The target is ketosteroid isomerase from Sphingomonadales.

Target sequence: MGRQDVRGIAADYAALMAAGHMDQAALKYWHEDIATFEAVPGEHAETRGRAETAAKAEWWAANHEIHGFRSEGPFVNGDSFLIVMDLDVTPNGGARTHVREIVGYKVAGGKVVEERYYY

Starting minibinder sequence: MPFKIRKDKTPEELAAIAIAILDVDLSGGMDKEDLLRIKEHIKEMVAPYRGEDMAEEMVRSSFEEVKAELSPEELERIFGS

Predicted complex (target, then binder):
């Protein structure tokens, strides 16, 4: 499959995410200048570059206890794809809750250049 | 991942989520089977806040158009148990 094969990239990315291999997905597919956007304002609401984006993920993992994770997808749309995620989490100092989010990814040059959250 | 987990959303926030996700269809021409599946997820996200009738109404016309273009096999794959 070529580097512009968005369906192949989305399938592999989604499979890595479903298996809990976020580090592998990031290593393989994140563009060096990846941009991410959360649905609400805050300290990590926008990140640019692999380092800031990895730091956001690490911060999140340190501040939540994950009891379950499920995903469905990918849903491919041109040079983009969506993944639906369900998390069963307890934020530090908070109550256990269920969160559903949809995440959109844009692909350029065989790499994920944008990650945008909807929740 | 949610930066801060929120348990209550306003109707305006829910509508914004639905509109943003549905806009994907207009921009890129999603496969109709995938479109029906993602619209079902949108319905599931909205229903706890607005009720199932309102959530279904938000996606209904789009559902009917896409469903009319699918084979029984495709519909069973998307909506079968």
């Amino acid at each position: 499959m070529g580097r512009q094969d968005v369906r192949g990239i989305a399938a592999d990315y989604a499979a890595l995410m479903a298996a809990g291999h976020m580090d592998q997905a990031a290593l393989k597919y994140w563009h060096e200048d990846i941009a991410t956007f959360e649905a609400v304002p805050g300290e990590h609401a926008e990140t640019r570059g692999r380092a800031e984006t990895a730091a956001k993920a690490e911060w999140w993992a340190a501040n939540h206890e994950i009891h379950g994770f499920r995903s469905e997808g990918p849903f491919v749309n041109g040079d983009s794809f969506l993944i639906v995620m369900d998390l069963d989490v307890t934020p530090n100092g908070g109550a256990r809750t269920h969160v559903r989010e949809i995440v959109g990814y844009k692909v350029a040059g065989g790499k994920v250049v944008e990650e945008r959250y909807y929740y | 991942m949610p930066f801060k987990i929120r348990k209550d959303k306003t109707p305006e926030e829910l509508a914004a989520i639905a509109i943003a996700i549905l806009d994907v269809d207009l921009s890129g021409g999603m496969d109709k089977e995938d479109l029906l599946r993602i619209k079902e997820h949108i319905k599931e996200m909205v229903a706890p806040y607005r009720g199932e009738d309102m959530a279904e109404e938000m996606v209904r016309s789009s559902f009917e158009e896409v469903k009319a273009e699918l084979s029984p096999e495709e519909l069973e794959r998307i909506f079968g148990s």

All structures and effects described here are predictions from a structural model, and none has been verified by measurement.

## Variant 1: Phe3→Glu

Carrying Phe3→Glu, the binder is predicted to bind better than the starting design. In the binder's N-terminal loop, Phe3 lies against target Glu38, Gly42, Glu43, His44 and Trp59, with a backbone hydrogen bond to Tyr119. Glu3 keeps only the Trp59 contact, so the contacts do not explain the gain. This variant becomes the template, the best design so far, on which further substitutions are made.

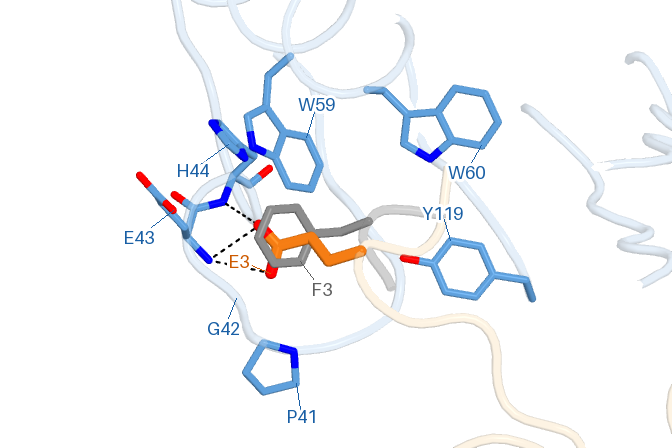
Phe3→Glu, with the old side chain in gray, the new one in orange, and target residues including His44, Trp59 and Tyr119 in blue. Only one of the repeated predictions is pictured each time, with dashes for its possible hydrogen bonds; some don't hold up in repeat predictions, and the text doesn't count them.

## Variant 2: Ile5→Tyr + Asp31→Pro

Versus the template, the Ile5→Tyr + Asp31→Pro variant is predicted to be a far weaker binder. Ile5 rests on target Pro91, Thr97 and Val99, while Asp31, in the loop before the binder's helix 2, has no lasting target contact. The variant cannot be placed reliably on the target. Tyrosine may crowd the site or proline may strain the loop, but the two effects cannot be separated here. The template stays.

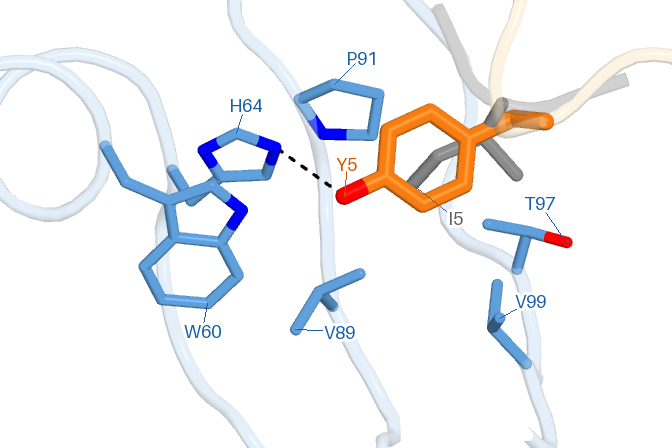
Ile5→Tyr beside target His64, Pro91, Thr97 and Val99.

## Variant 3: Glu3→Leu + Ala20→Gly + Lys39→Met

Applied to this binder, Glu3→Leu + Ala20→Gly + Lys39→Met is predicted to benefit binding. Leu3 trades target Trp59 for Glu38, Val40 and His44, and restores the backbone hydrogen bond to Tyr119. Binder Met1 also gains contacts with target Lys56, Ala57 and Glu101. In helix 1, Gly20 largely gives up alanine's contact with target Tyr118; in helix 2, position 39 stays off the interface.

An uncharged, moderately sized side chain plausibly suits a patch where valine sits among glutamates, though leucine is not tested alone. All three substitutions enter the template.

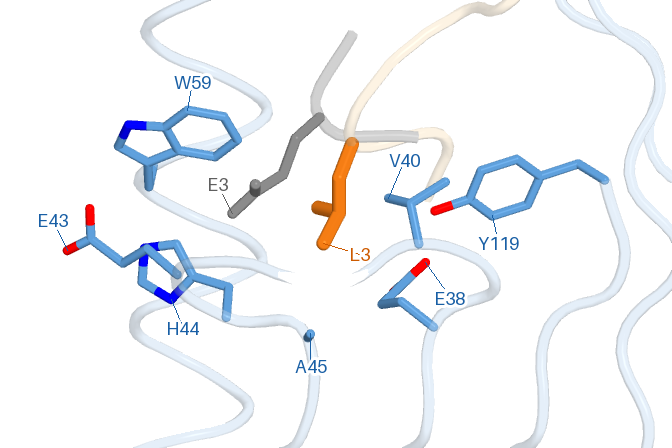
Glu3→Leu among target Glu38, Val40, His44 and Trp59.

## Variant 4: Leu3→Phe + Gly20→Ala + Ile21→Val

With Leu3→Phe + Gly20→Ala + Ile21→Val, predicted binding is impaired relative to the template. Phe3 keeps leucine's partners and adds target Gly42, Glu43 and Trp59. Ala20 regains target Tyr118, and Val21 meets Ile102 and Tyr118 as isoleucine does. However, binder Met1 loses target Lys56, and binder Pro2 loses Glu101. The larger ring may displace its neighbors, so a wider footprint for one residue need not help the whole binder. None of the three is kept.

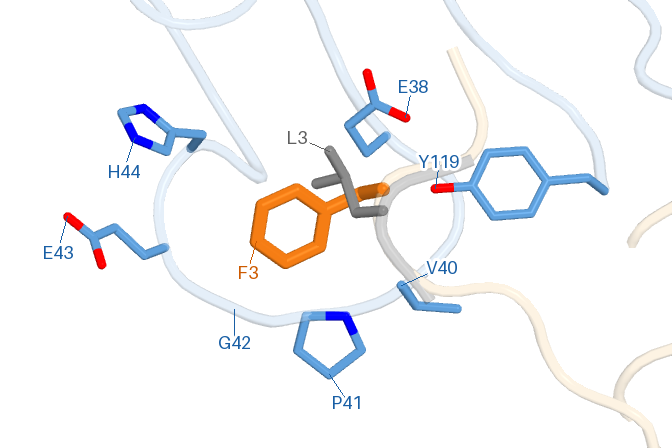
Leu3→Phe with target Glu38, Val40, Glu43 and His44.

## Variant 5: Ile21→Ala + Leu26→Met

Compared with the template, the Ile21→Ala + Leu26→Met variant is expected to bind about equally well. Ala21 still reaches target Ile102 but no longer Tyr118, and position 26, also in helix 1, has no persistent contact either way. Binder Leu3 picks up target Ala45, while binder His41 and Glu44 stop packing against Arg100. A smaller side chain thus seems tolerable at position 21. The template is unchanged.

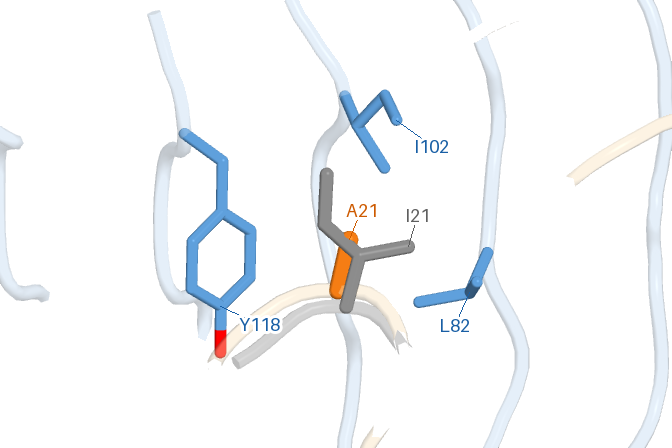
Ile21→Ala facing target Leu82, Ile102 and Tyr118.

## Variant 6: Gly28→Asp

Gly28→Asp is predicted to be roughly neutral for binding. Gly28, in the loop after helix 1, forms a main-chain hydrogen bond with the backbone of target Gly78; Asp28 loses it and only grazes target Asn77. Binder Pro2 gains target Leu87, and binder Glu44 loses its packing with Arg100. The Gly78 bond appears dispensable, but aspartate is not carried forward.

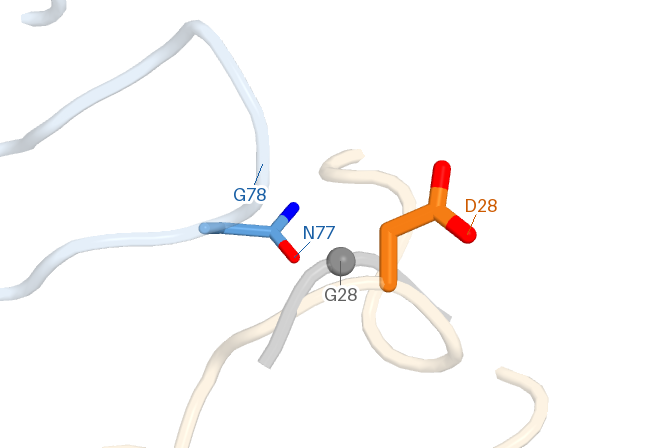
Gly28→Asp next to target Asn77 and Gly78.

## Variant 7: Asp25→Asn

Carrying Asp25→Asn, the binder is essentially unchanged in predicted binding. Asp25, late in helix 1, makes a backbone hydrogen bond to target Asn77, whereas Asn25 leans on Leu82. Binder Glu44 again loses its packing with target Arg100. Since asparagine keeps the shape and removes the charge, a negative charge seems unnecessary here. The template stays.

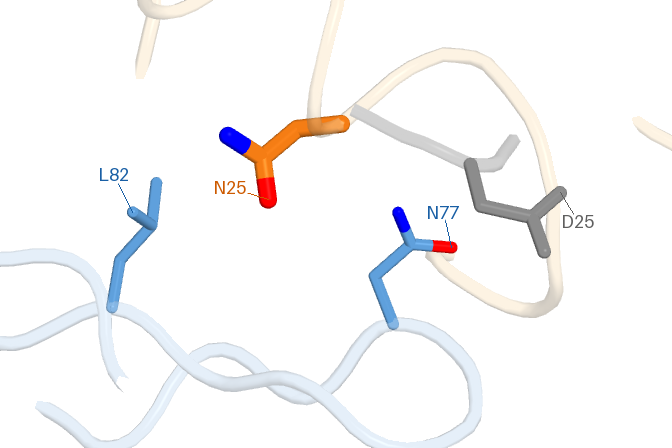
Asp25→Asn near target Asn77 and Leu82, with the old binder superimposed on the new pose.

## Variant 8: Met1→Gly + Asp34→Thr

Versus the template, the Met1→Gly + Asp34→Thr variant is modelled as a much weaker binder. Met1 nestles against target Lys56, Ala57 and Trp60, and its backbone hydrogen-bonds to Glu38, Glu101 and Tyr119. Gly1 makes only glancing contacts. In helix 2, Thr34 retains aspartate's contact with target Phe75, although binder Met30 loses that ring. Glycine, flexible and without a side chain, plausibly loosens the N-terminus, but threonine may share the cost. Both are discarded.

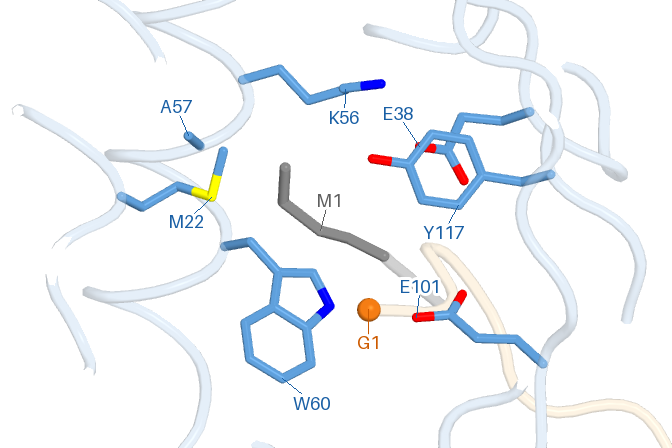
Met1→Gly among target Glu38, Lys56, Trp60 and Glu101.

## Variant 9: Lys4→Tyr + Ile38→Leu + Glu44→Lys

Applied to the template, Lys4→Tyr + Ile38→Leu + Glu44→Lys is predicted to be highly detrimental to binding. Beforehand, loop residue Lys4 skims target Val40 and Tyr119; in helix 2, Ile38 sits on target Phe75 and Leu82, and Glu44 forms a salt bridge with Arg100. The variant has no dependable bound arrangement to inspect. Lys44 would be expected to repel the arginine, but either accompanying substitution could also matter. The template stands.

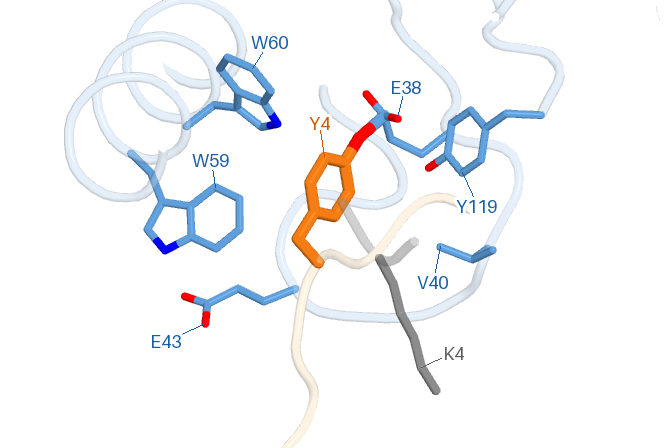
Lys4→Tyr with target Val40, Trp59 and Tyr119.

## Variant 10: Met1→Trp + Ile21→Phe

Bearing Met1→Trp + Ile21→Phe, the binder has poorer computed binding than the template. Trp1 keeps target Trp60 and reaches Phe69 and Met85, but of its backbone hydrogen bonds only that to Glu101 survives. Binder Pro2 also stops packing against target Trp60. Phe21 moves from target Ile102 and Tyr118 to Leu82. Either aromatic group may be too bulky to sit where its predecessor does, and neither is retained.

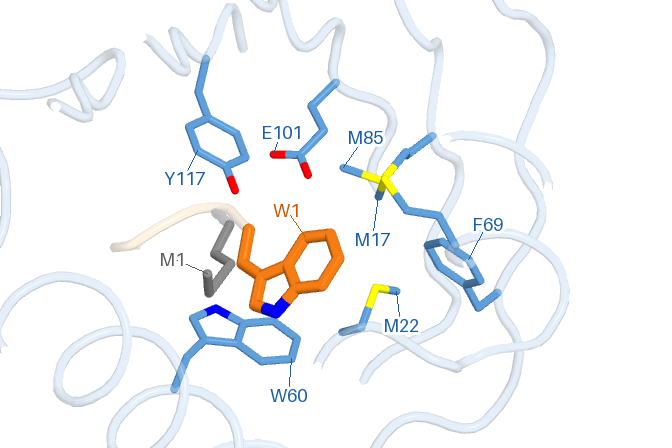
Met1→Trp among target Trp60, Phe69, Met85 and Glu101.

## Variant 11: Lys9→Asp + Asp25→Glu + Asp34→Lys

Against the template, the Lys9→Asp + Asp25→Glu + Asp34→Lys variant is expected to bind far more weakly. In the template, loop residue Lys9 hydrogen-bonds to the backbone of target Tyr119, Asp25 bonds to target Asn77, and Asp34 touches target Phe75. The variant's placement is too uncertain to assign contacts. Aspartate cannot donate lysine's hydrogen bond, and either charge reversal might disturb the fit, but the cause is unresolved. All three are dropped.

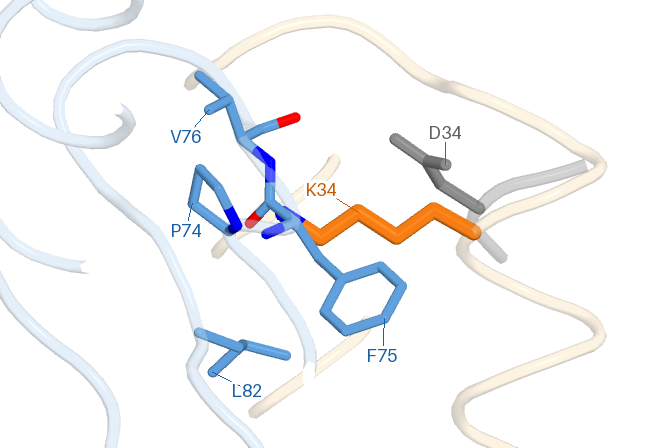
Asp34→Lys near target Phe75 and Leu82, with the variant superimposed on the template's pose.

## Variant 12: Pro2→Gly + Arg37→Gln

Pro2→Gly + Arg37→Gln is predicted to be detrimental to binding. Pro2 fits among target Trp60, Val99, Glu101 and Tyr119, whereas Gly2 offers only a backbone hydrogen bond to Glu101. In helix 2, Gln37 stays on target Phe75 but lacks arginine's salt bridge with Glu72. Losing either the rigid ring or the charge pair could account for the decline. The template keeps both original residues.

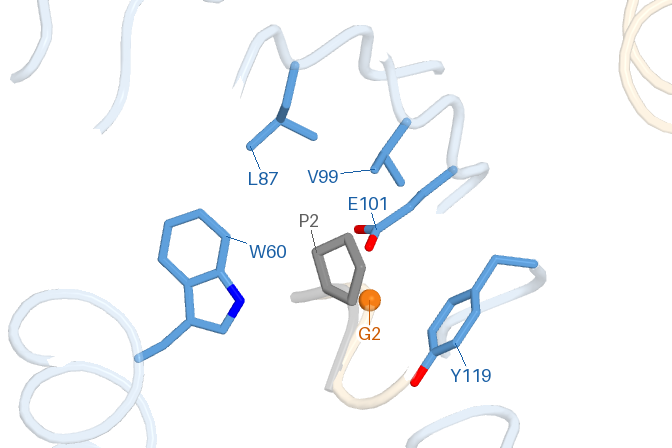
Pro2→Gly beside target Trp60, Val99, Glu101 and Tyr119.

## Variant 13: Asp25→Thr + Ile42→Arg

With Asp25→Thr + Ile42→Arg, modelled binding falls below that of the template. Thr25 preserves the backbone hydrogen bond to target Asn77. Ile42, in helix 2, brushes target Ile102, while Arg42 finds no stable partner, and nearby binder His41 and Glu44 lose packing with target Arg100. A positive charge may be unwelcome here, although variant 5 loses the same packing without penalty. The pair is not adopted.

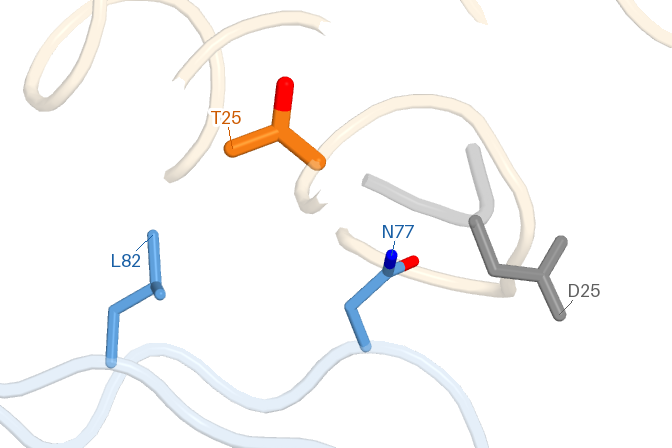
Asp25→Thr near target Asn77 and Leu82, with the old binder overlaid on the new pose.

## Variant 14: Pro2→His + Asp34→Phe

Versus the template, the Pro2→His + Asp34→Phe variant is predicted to be much the weaker binder. Larger rings replace the proline beside target Trp60 and Val99 and the aspartate beside target Phe75, and no trustworthy complex emerges. Every replacement so far at either position accompanies a decline, which suggests that both are sensitive, though neither is changed alone. The template stays.

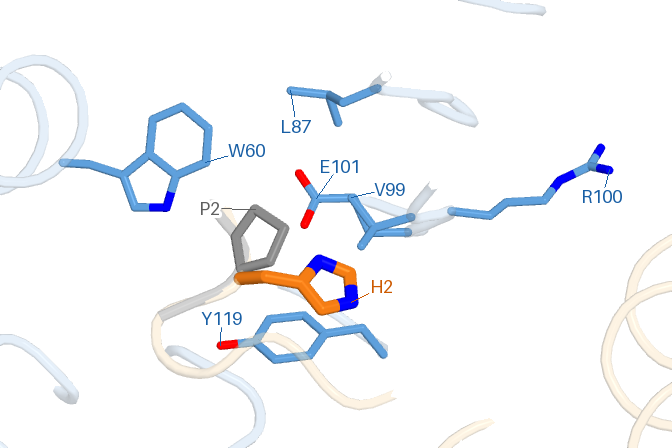
Pro2→His with target Trp60, Leu87, Val99 and Tyr119.

## Variant 15: Met1→Pro + Asp25→Ala

Applied to this binder, Met1→Pro + Asp25→Ala is predicted to be beneficial for binding. Pro1 holds target Lys56 and Trp60, adds Tyr117, and keeps the backbone hydrogen bond to Tyr119 while losing those to Glu38 and Glu101. Ala25 only lightly touches target Asn77, and binder Leu3 gains target Ala45.

Proline may offer compact packing without glycine's flexibility or tryptophan's bulk, while alanine may stabilize helix 1. Either could supply the gain, and both enter the template.

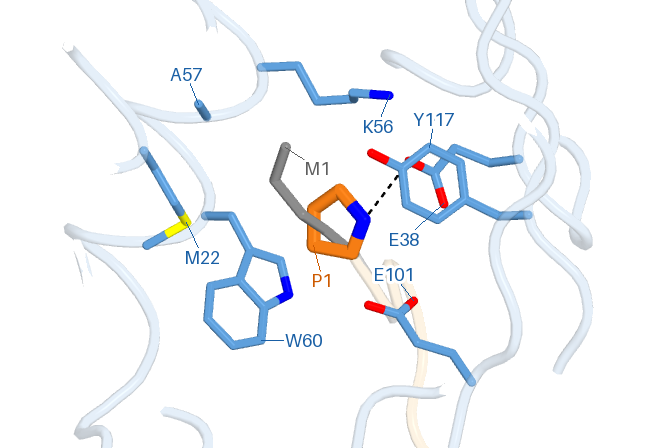
Met1→Pro among target Lys56, Trp60 and Tyr117.

## Variant 16: Glu44→Asn

Carrying Glu44→Asn, the binder is about level with the template in predicted binding. The shorter, neutral Asn44 gives up the salt bridge and scarcely reaches target Arg100. Binder Pro1 also loses target Lys56, Tyr117 and Tyr119. The salt bridge apparently adds little, perhaps because water competes well for both charges. Glu44 remains in the template.

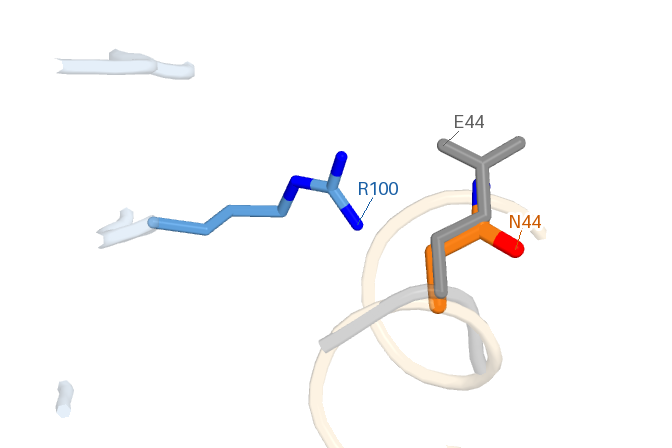
Glu44→Asn opposite target Arg100.

## Variant 17: Lys4→Ile + Ile5→Tyr

Beside the template, the Lys4→Ile + Ile5→Tyr variant is expected to be a similarly good binder. Ile4 settles onto target Val40. Tyr5 keeps target Pro91, Thr97 and Val99, adds Val89, and hydrogen-bonds to His64. Binder Leu3 gains target Trp59 but loses His44 and Lys56, possibly offsetting those additions. Because tyrosine fits here, Asp31→Pro becomes the likelier problem in variant 2, though the surrounding sequence differs. Neither substitution is kept.

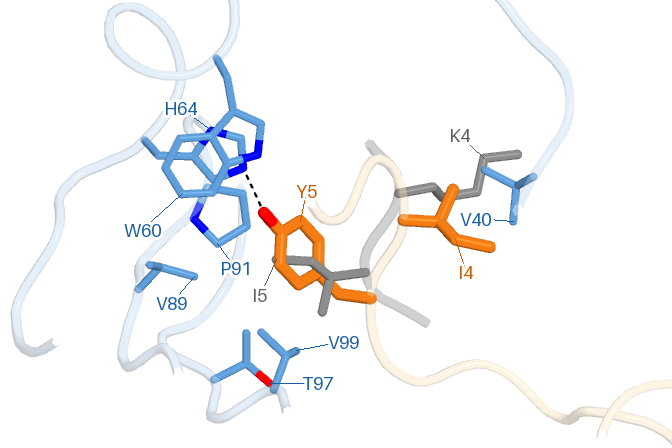
Lys4→Ile + Ile5→Tyr with target Val40, His64, Val89 and Pro91.

## Variant 18: Lys4→Tyr + Gly28→Val

Lys4→Tyr + Gly28→Val is predicted to harm binding severely. Both positions go from marginal to definite contact: Tyr4 lies on target Trp59, and Val28 meets target Asn77 and Ser80, with backbone hydrogen bonding to Asn77. Meanwhile, binder Pro1 loses target Lys56 and Tyr119, and binder Pro2 loses its packing with Trp60. Tyr4, also present in variant 9, may pull the N-terminal loop out of position, but it is never isolated. The template stands.

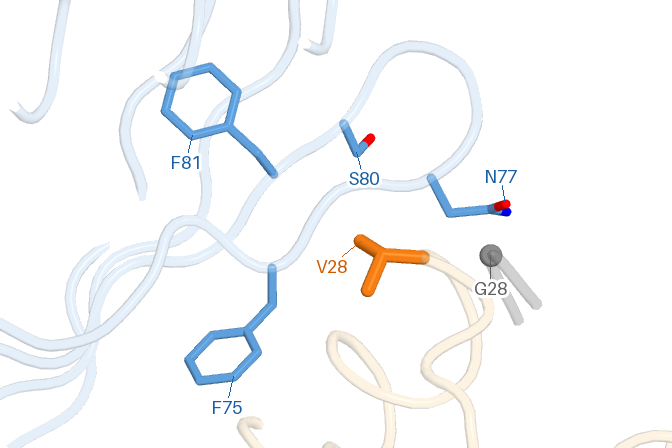
Gly28→Val near target Phe75, Asn77 and Ser80.

## Variant 19: Ile21→Val + Arg77→Ala

Carrying Ile21→Val + Arg77→Ala, the binder improves on the template in predicted binding. Val21 keeps target Ile102 and Tyr118, and binder position 77, in helix 4, has no sustained target contact before or after. Elsewhere, binder Arg6 gains target Val40 and a hydrogen bond to the Tyr119 backbone, binder Leu3 gains Trp59, and binder Pro1 loses Lys56, Tyr117 and Tyr119.

The local contacts do not explain the gain, and Val21 also occurs in the unfavorable variant 4, so the effect may be indirect. Both substitutions are kept.

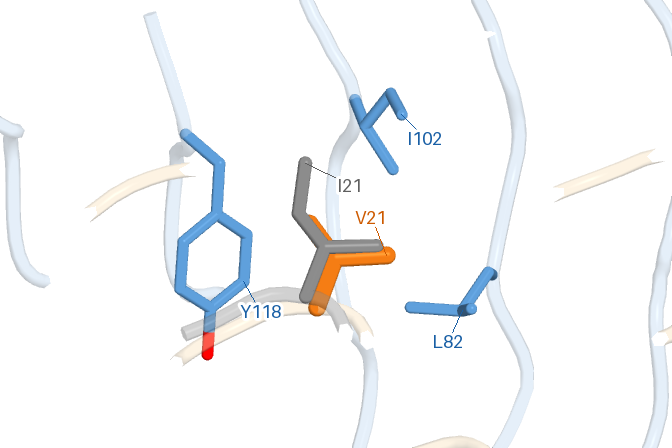
Ile21→Val facing target Leu82, Ile102 and Tyr118.

## What this target wants from a binder

Variant 19 is the best design overall, with far better predicted binding than the start. It carries Met1→Pro + Phe3→Leu + Ala20→Gly + Ile21→Val + Asp25→Ala + Lys39→Met + Arg77→Ala.

Final sequence: PPLKIRKDKTPEELAAIAIGVLDVALSGGMDKEDLLRIMEHIKEMVAPYRGEDMAEEMVRSSFEEVKAELSPEELEAIFGS

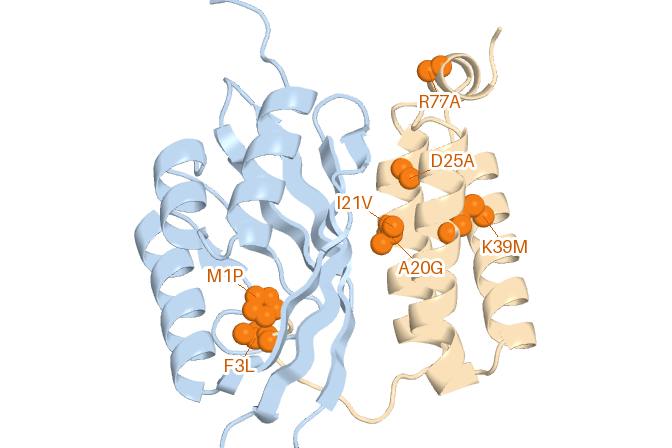
The final complex, with the target in pale blue, the binder in pale orange, and side chains that differ from the start as orange spheres.

The predictions favor compact, nonpolar side chains in the binder's N-terminal loop: Pro1 on target Trp60, Pro2 against Val99, Glu101 and Tyr119, and Leu3 among Val40, His44 and Trp59. Binder Ile5 covers target Pro91, Thr97 and Val99, where tyrosine can also fit, and binder Arg6 bonds to the Tyr119 backbone.

In helix 1, they favor aliphatic residues, with Ile17 on target Tyr118 and Tyr119 and Val21 on Ile102 and Tyr118. Target Asn77 is held by backbone hydrogen bonds from binder Val24, Ala25, Gly29 and Met30, and position 25 needs no charge. In helix 2, Asp34, Arg37 and Ile38 surround target Phe75, Arg37 and His41 give target Glu72 polar partners, and Met45 covers target Ile102. The salt bridge from binder Glu44 appears optional.

The predictions disfavor phenylalanine at binder position 3. They also disfavor designs with glycine or tryptophan at 1, tyrosine at 4, phenylalanine at 21, proline at 31, arginine at 42, reversed charges at 9 or 44, or replacements of Pro2, Asp34 or Arg37, although these warnings all rest on combined substitutions. Above all, they favor side chains that fit without displacing their neighbors over larger ones that merely touch more of the target.